The target was a MADF domain-containing protein from Protostomia.

Target sequence: MAKKKEQLLHFIDAYRSLPELWDIECPSYSNRLKKAAAYDVLIEKLKPLEPDAVRDSVVKKINNLRSTFRKELKKVNDSKRSGAGSEDVYVPSLWYFNELMFLVDQETPDTSESTFAVDNENSQDSVSERTL

Starting binder sequence: MESEREKEPRRRFKRFREFLEKKLERGEIDFEIIHEAIDRFLESAPDEALRRYIYKDPEFRRVVRRIKRKDREELLGEDENEKN

Co-folded model of the target and the binder:
Amino acid sequence: MAKKKEQLLHFIDAYRSLPELWDIECPSYSNRLKKAAAYDVLIEKLKPLEPDAVRDSVVKKINNLRSTFRKELKKVNDSKRSGAGSEDVYVPSLWYFNELMFLVDQETPDTSESTFAVDNENSQDSVSERTL
Amino acid sequence: MESEREKEPRRRFKRFREFLEKKLERGEIDFEIIHEAIDRFLESAPDEALRRYIYKDPEFRRVVRRIKRKDREELLGEDENEKN
Repeated sequence: MAKKKEQLLHFIDAYRSLPELWDIECPSYSNRLKKAAAYDVLIEKLKPLEPDAVRDSVVKKINNLRSTFRKELKKVNDSKRSGAGSEDVYVPSLWYFNELMFLVDQETPDTSESTFAVDNENSQDSVSERTL
Repeated sequence: MESEREKEPRRRFKRFREFLEKKLERGEIDFEIIHEAIDRFLESAPDEALRRYIYKDPEFRRVVRRIKRKDREELLGEDENEKN
């Protein structure tokens, strides 16, 4: 039991170290050779858990981890909107929850980031966005 | 003659970008499906130079950023306080 948890943490750690597989803005994201090498790393990390692992096995594992993480995160957010006391705030029970937080921490607020990166001074809304 | 082979990847890119924009407008974002679709599209490019060109295209990058923003908003259930 503890060995399988350790093997899963090794897989997640390897995934985090390979941004070409999850960060669309990573310069290597479009690099076919780097993506193939990244999948090969994860295939080897998955074999202790799934001896017949292939690339598709890795893809399915990632999708499952991401889906489970997203459901857990939503429970936290939904419990905060209930306006309940601290005992009603959902505490993540997913034991690897913190290991997947990097999937969310990469987002920047759209209001603080240049919207559209509009560098053409086409009298855009950026001038009139001062809403009072 | 060569112009036709160069024009086909651009038409496929335009259709692919329009597909993503339509998903965004309908709020039908499935993060795993979108990642896979982008990967398959990039792998369909004839060579590495074209893949880099498509990926660095300002229109494509804008669509990618909108997908990430929308996914984050759905995941966290928050907006930029545009709610009244």

All structures and binding outcomes described here were computed, and none was measured.

## Round 1

With glutamine in place of Asp39 and glutamate in place of Tyr55, the binder was predicted to hold the target far less firmly than the starting design, which remained the reference. No reliable complex emerged. Asp39 (helix 2) had bonded to target Tyr29 and Lys35, while Tyr55 (helix 3) had lain against target Ile24, Tyr29 and Ser30 and hydrogen-bonded to nearby backbone. Losing the salt bridge, the ring or both may have mattered.

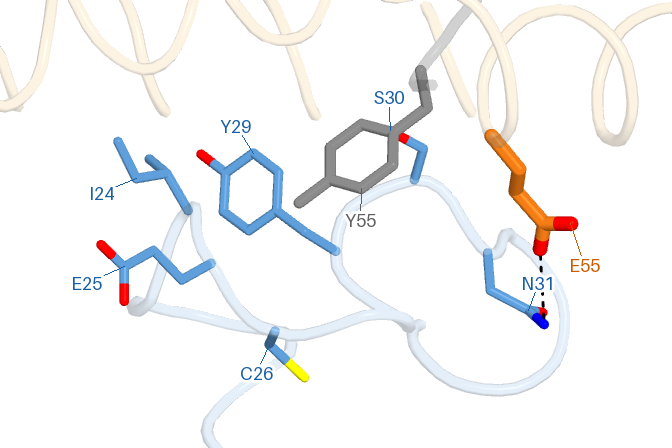
Glutamate in place of Tyr55 near target Ile24, Tyr29 and Ser30, with the old side chain gray, the new one orange and target residues blue. These views use one predicted model apiece and draw its polar contacts as dashes; a bond that most other predictions lack is treated as absent in the text.

## Round 2

For this binder, valine in place of Phe31, alanine in place of Glu32 and methionine in place of Leu76 were predicted to hinder binding. The original residues had touched target Arg66, Asn63 and Leu73, respectively. Shorter side chains on helix 2 perhaps fell short of the target, although the variant's placement was uncertain.

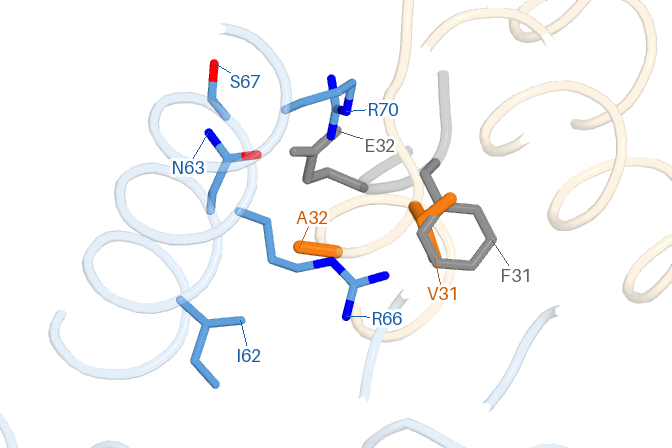
Valine in place of Phe31 and alanine in place of Glu32, near target Asn63, Arg66 and Arg70.

## Round 3

The form with aspartate in place of Glu32 and valine in place of Glu48 was expected to grip the target less tightly. Glu32 had rested against target Asn63, and Glu48 (helix 3) had only grazed target residues Ser30 to Leu33. Without a dependable model, the cause was unclear.

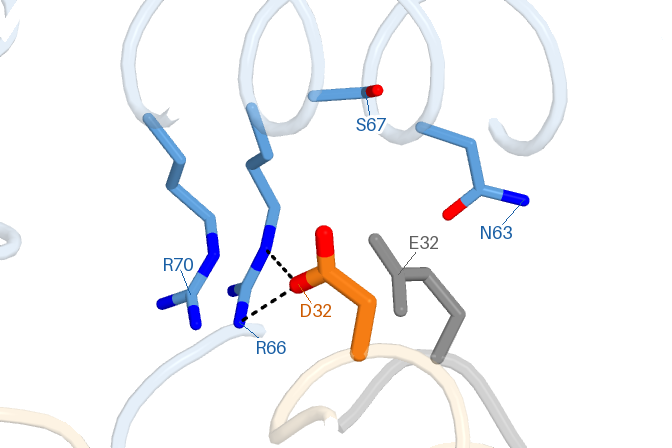
Aspartate in place of Glu32, near target Asn63 and Arg66.

## Round 4

If isoleucine was put in place of Phe31 and tyrosine in place of Leu75, predicted binding was much poorer. Phe31 had met target Arg66, and Leu75 (helix 4) had nestled against target Arg70 and Leu73. The complex could not be modelled reliably, but both substitutions plausibly spoiled the fit of a nonpolar side chain.

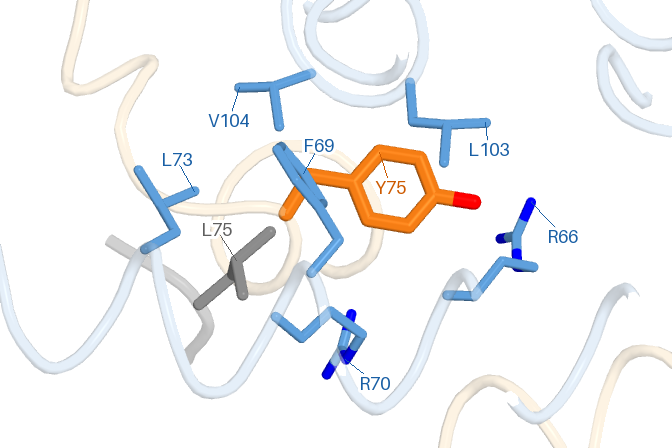
Tyrosine in place of Leu75, overlaid on the earlier pose, near target Arg70 and Leu73.

## Round 5

With lysine in place of both Ile38 and Arg69, and phenylalanine in place of Leu76, the binder was predicted to hold the target far less firmly. Ile38 (helix 2) had brushed target Ile24 and Tyr29, a largely nonpolar patch probably ill suited to a charge. On helix 4, Arg69 had paired with target Asp110, and Leu76 had touched target Leu73. The new contacts could not be established.

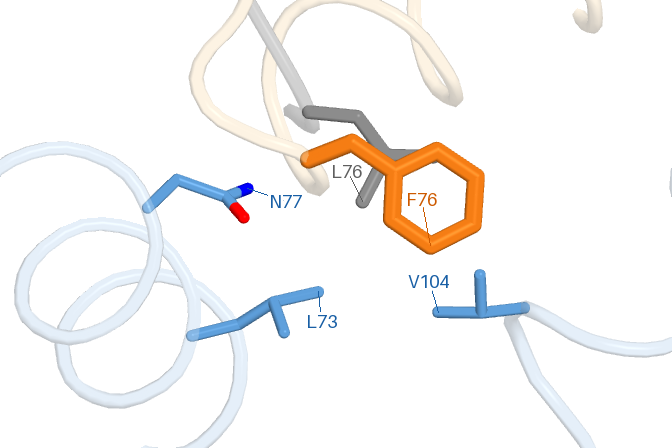
Phenylalanine in place of Leu76, overlaid on the earlier pose, near target Leu73.

## Round 6

Glycine in place of Arg61, lysine in place of Arg69 and leucine in place of Glu80 together hindered predicted binding. Arg61 had skimmed target Glu25, Arg69 had formed a salt bridge with target Asp110, and loop residue Glu80 had lacked a stable partner. Glycine may have loosened helix 4, but no trustworthy structure resulted.

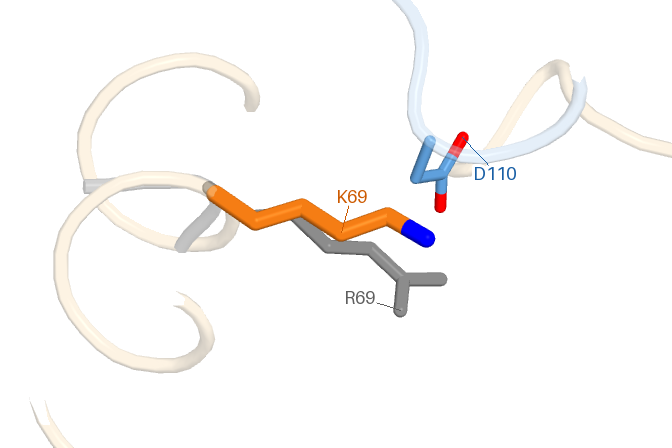
Lysine in place of Arg69, overlaid on the earlier pose, near target Asp110.

## Round 7

The form with methionine in place of Tyr55 and histidine in place of Lys68 was expected to grip less tightly. Its position on the target was unresolved. Methionine lacks tyrosine's ring and hydroxyl, and mostly neutral histidine would poorly replace the salt bridges from Lys68 (helix 4) to target Asp23 and Glu25.

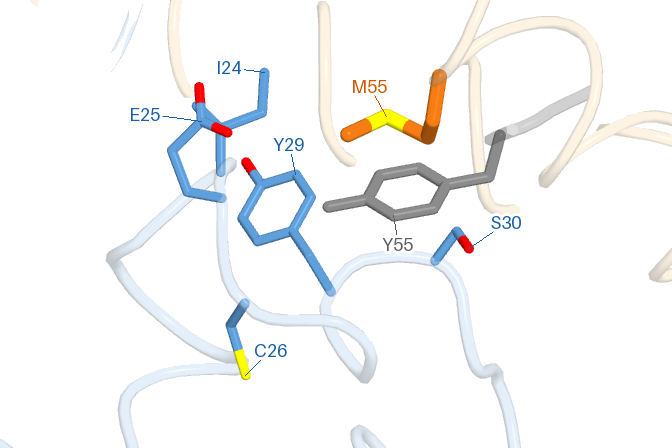
Methionine in place of Tyr55, near target Ile24, Tyr29 and Ser30.

## Round 8

If aspartate was put in place of Glu32 and leucine in place of Val64, predicted binding was much better, and this variant became the reference. Position 32 gave up target Asn63 for a faint contact with Arg66. Leu64 (helix 4), like valine, lay against target Ile24, while binder Phe31 and Arg65 gained packing with target Arg70 and Glu25, respectively. Since Asp32 had also appeared in round 3, a fuller hydrophobic fit from leucine was the likelier explanation, though it was never tested alone.

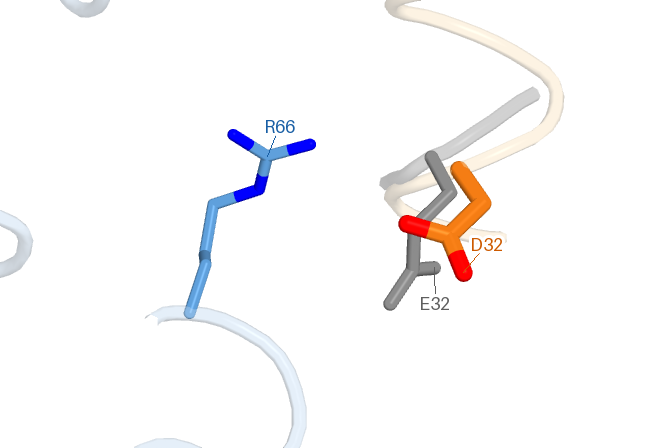
Aspartate in place of Glu32 near target Arg66, with the old binder overlaid on the new pose.

## Round 9

With glutamine in place of Arg52 and proline in place of Asn81, the binder was predicted to hold the target about as firmly, and neither was kept. Position 52 (helix 3) only grazed target Ser30 before and after, and loop position 81 had no lasting contact, so little was apparently at stake.

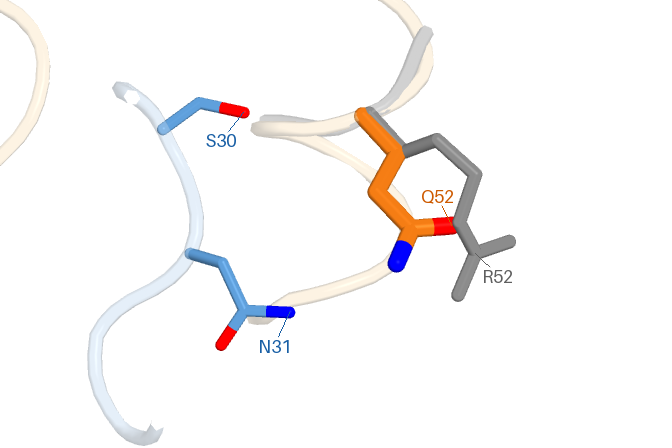
Glutamine in place of Arg52 near target Ser30 and Asn31, with the old binder overlaid on the new pose.

## Round 10

For this binder, methionine in place of His35, glutamate in place of Pro46 and asparagine in place of Arg69 helped predicted binding, and all three entered the reference. His35 (helix 2) had touched target Ile24, whereas flexible, nonpolar methionine also reached Trp22 and Tyr29. Binder Phe31 gained contact with Ile24 as Tyr55 lost its packing there. Loop residue Glu46 merely brushed target Arg32, and position 69 had no steady partner either way, making methionine the probable, though unproven, contributor.

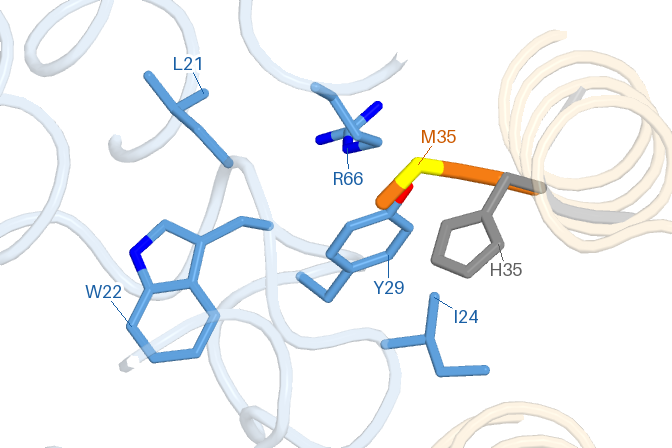
Methionine in place of His35, near target Trp22, Ile24 and Tyr29.

## Round 11

The form with alanine in place of Arg51 and glutamine in place of Arg52 was expected to grip less tightly and was set aside. Despite their like charges, Arg51 (helix 3) had lain along target Arg32, and it had also touched Ser30 and hydrogen-bonded to its backbone. Alanine scarcely reached Ser30. Because Gln52 was tolerated in round 9, losing Arg51 probably explained the decline.

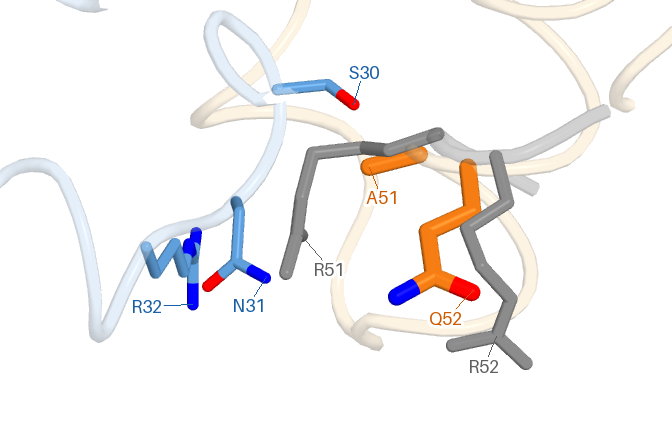
Alanine in place of Arg51 and glutamine in place of Arg52, near target Ser30 and Arg32.

## Round 12

If histidine was put in place of Tyr55 and asparagine in place of Asp71, predicted binding was poorer. Histidine kept the hydrogen bond to the target's Ile24 backbone, but its smaller ring traded Tyr29 for Glu25. Neutral Asn71 (helix 4) lost the salt bridge to target Arg70, and a new one from binder Asp32 apparently did not compensate.

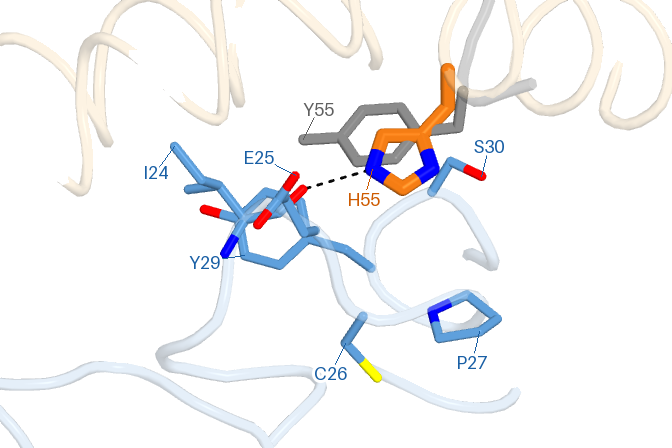
Histidine in place of Tyr55, near target Ile24, Glu25, Tyr29 and Ser30.

## Round 13

With glutamate in place of Met35, glutamine in place of Arg52 and histidine in place of Tyr55, the binder was predicted to hold the target less firmly. Glu35 left target Trp22, Ile24 and Tyr29 to pair with Arg66, and binder Phe31 and Ile38 lost contact with Ile24. His55 again missed Tyr29, while Gln52 stayed peripheral. The salt bridge seemed a poor exchange for hydrophobic packing.

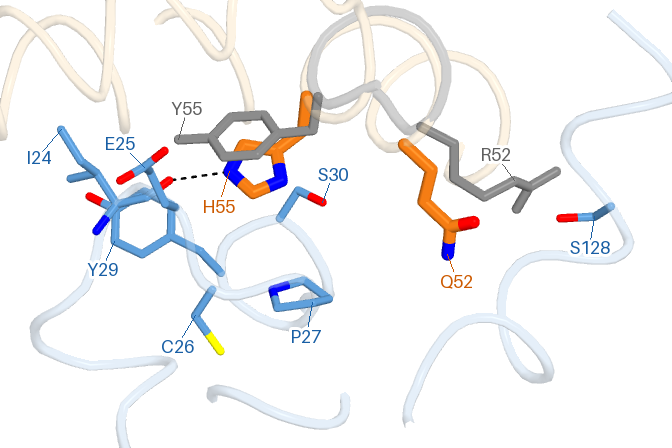
Histidine in place of Tyr55 and glutamine in place of Arg52 near target Tyr29 and Ser30, with the old binder overlaid on the new pose.

## Round 14

Lysine in place of Phe31, isoleucine in place of Arg51 and glutamate in place of Leu75 greatly hindered predicted binding, leaving no credible complex. Phe31 had bridged target Ile24 and Arg70, and Leu75 had covered Arg70 and Leu73, so charges probably suited neither site. Isoleucine also lacks the hydrogen-bonding side chain that Arg51 had offered target Ser30.

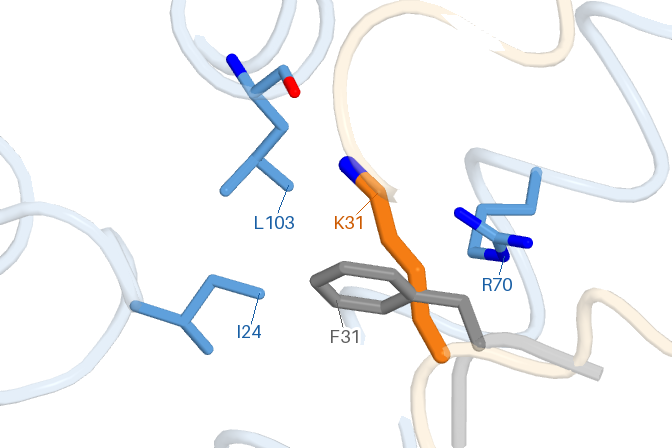
Lysine in place of Phe31, overlaid on the earlier pose, near target Ile24 and Arg70.

## Round 15

The form with aspartate in place of Glu43 and leucine in place of Gly77 was expected to grip far less tightly. Position 43 (helix 2) kept its backbone hydrogen bond with target Arg32. Loop residue Gly77 had grazed target Asn77, whereas leucine pressed against Asn77 and Arg81. The binder shifted, with Phe31 and Ile38 leaving target Ile24 and Met35 leaving Trp22. Added bulk at the edge may have displaced the central contacts.

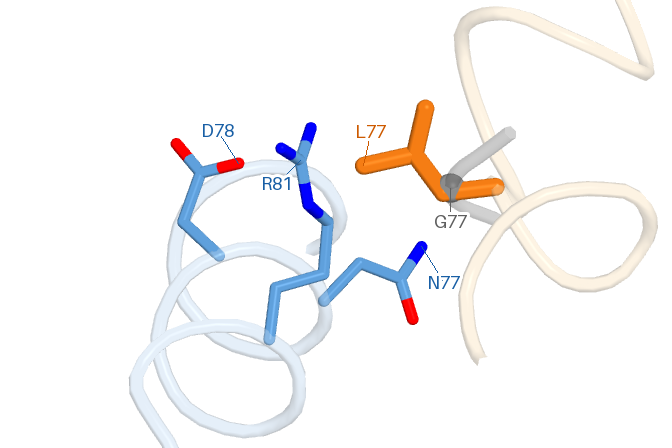
Leucine in place of Gly77, near target Asn77 and Arg81.

## Round 16

If glutamine was put in place of both Met35 and Arg61, and histidine in place of Tyr55, predicted binding was poorer. Gln35 hydrogen-bonded to target Leu21, Tyr29 and Arg66 but lost Trp22, and Gln61 lacked arginine's hydrogen bond to the target's Glu25 backbone. His55 touched Tyr29 this time, so loss of that contact could not explain every histidine variant. The new polar bonds apparently did not repay the losses.

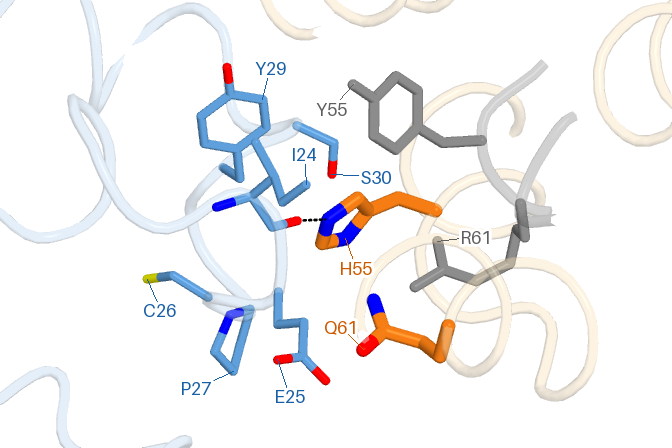
Histidine in place of Tyr55 and glutamine in place of Arg61, near target Ile24, Glu25 and Tyr29.

## Final design

The best design came from round 10 and carried Asp32, Met35, Glu46, Leu64 and Asn69. It was predicted to bind far better than the starting design, with a confidently modelled interface.

Final binder sequence: MESEREKEPRRRFKRFREFLEKKLERGEIDFDIIMEAIDRFLESAEDEALRRYIYKDPEFRRVLRRIKNKDREELLGEDENEKN

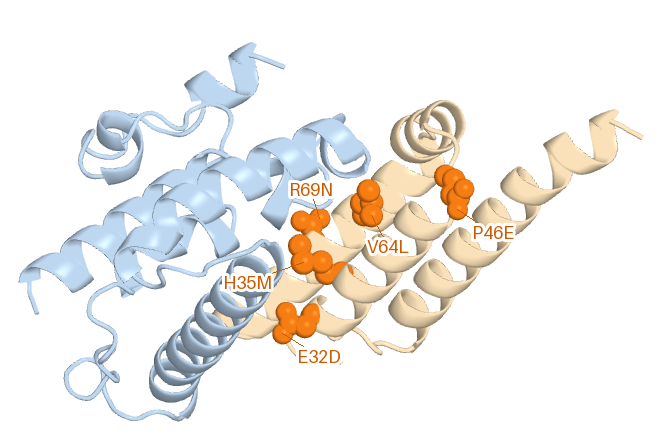
The final complex, with the target pale blue, the binder pale orange and the substituted side chains as orange spheres.

The predictions favored nonpolar binder residues around target Trp22, Ile24 and Tyr29, namely Phe31, Met35, Ile38, Leu42, Leu64 and Ile67, with Leu75 and Leu76 against target Leu73. Binder Tyr55, Arg51 and Arg61 supplied hydrogen bonds to the target's backbone. Complementary charges surrounded this core: binder Arg65 and Lys68 faced the acidic Asp23–Glu25 stretch, while binder Asp39 and Asp71 paired with target Lys35 and Arg70, respectively.

Although substitutions were only tested in combination, the predictions argued against polar or charged side chains at binder positions 31, 35, 38 and 75, against replacing Tyr55 or shortening Arg51, and against bulk at Gly77.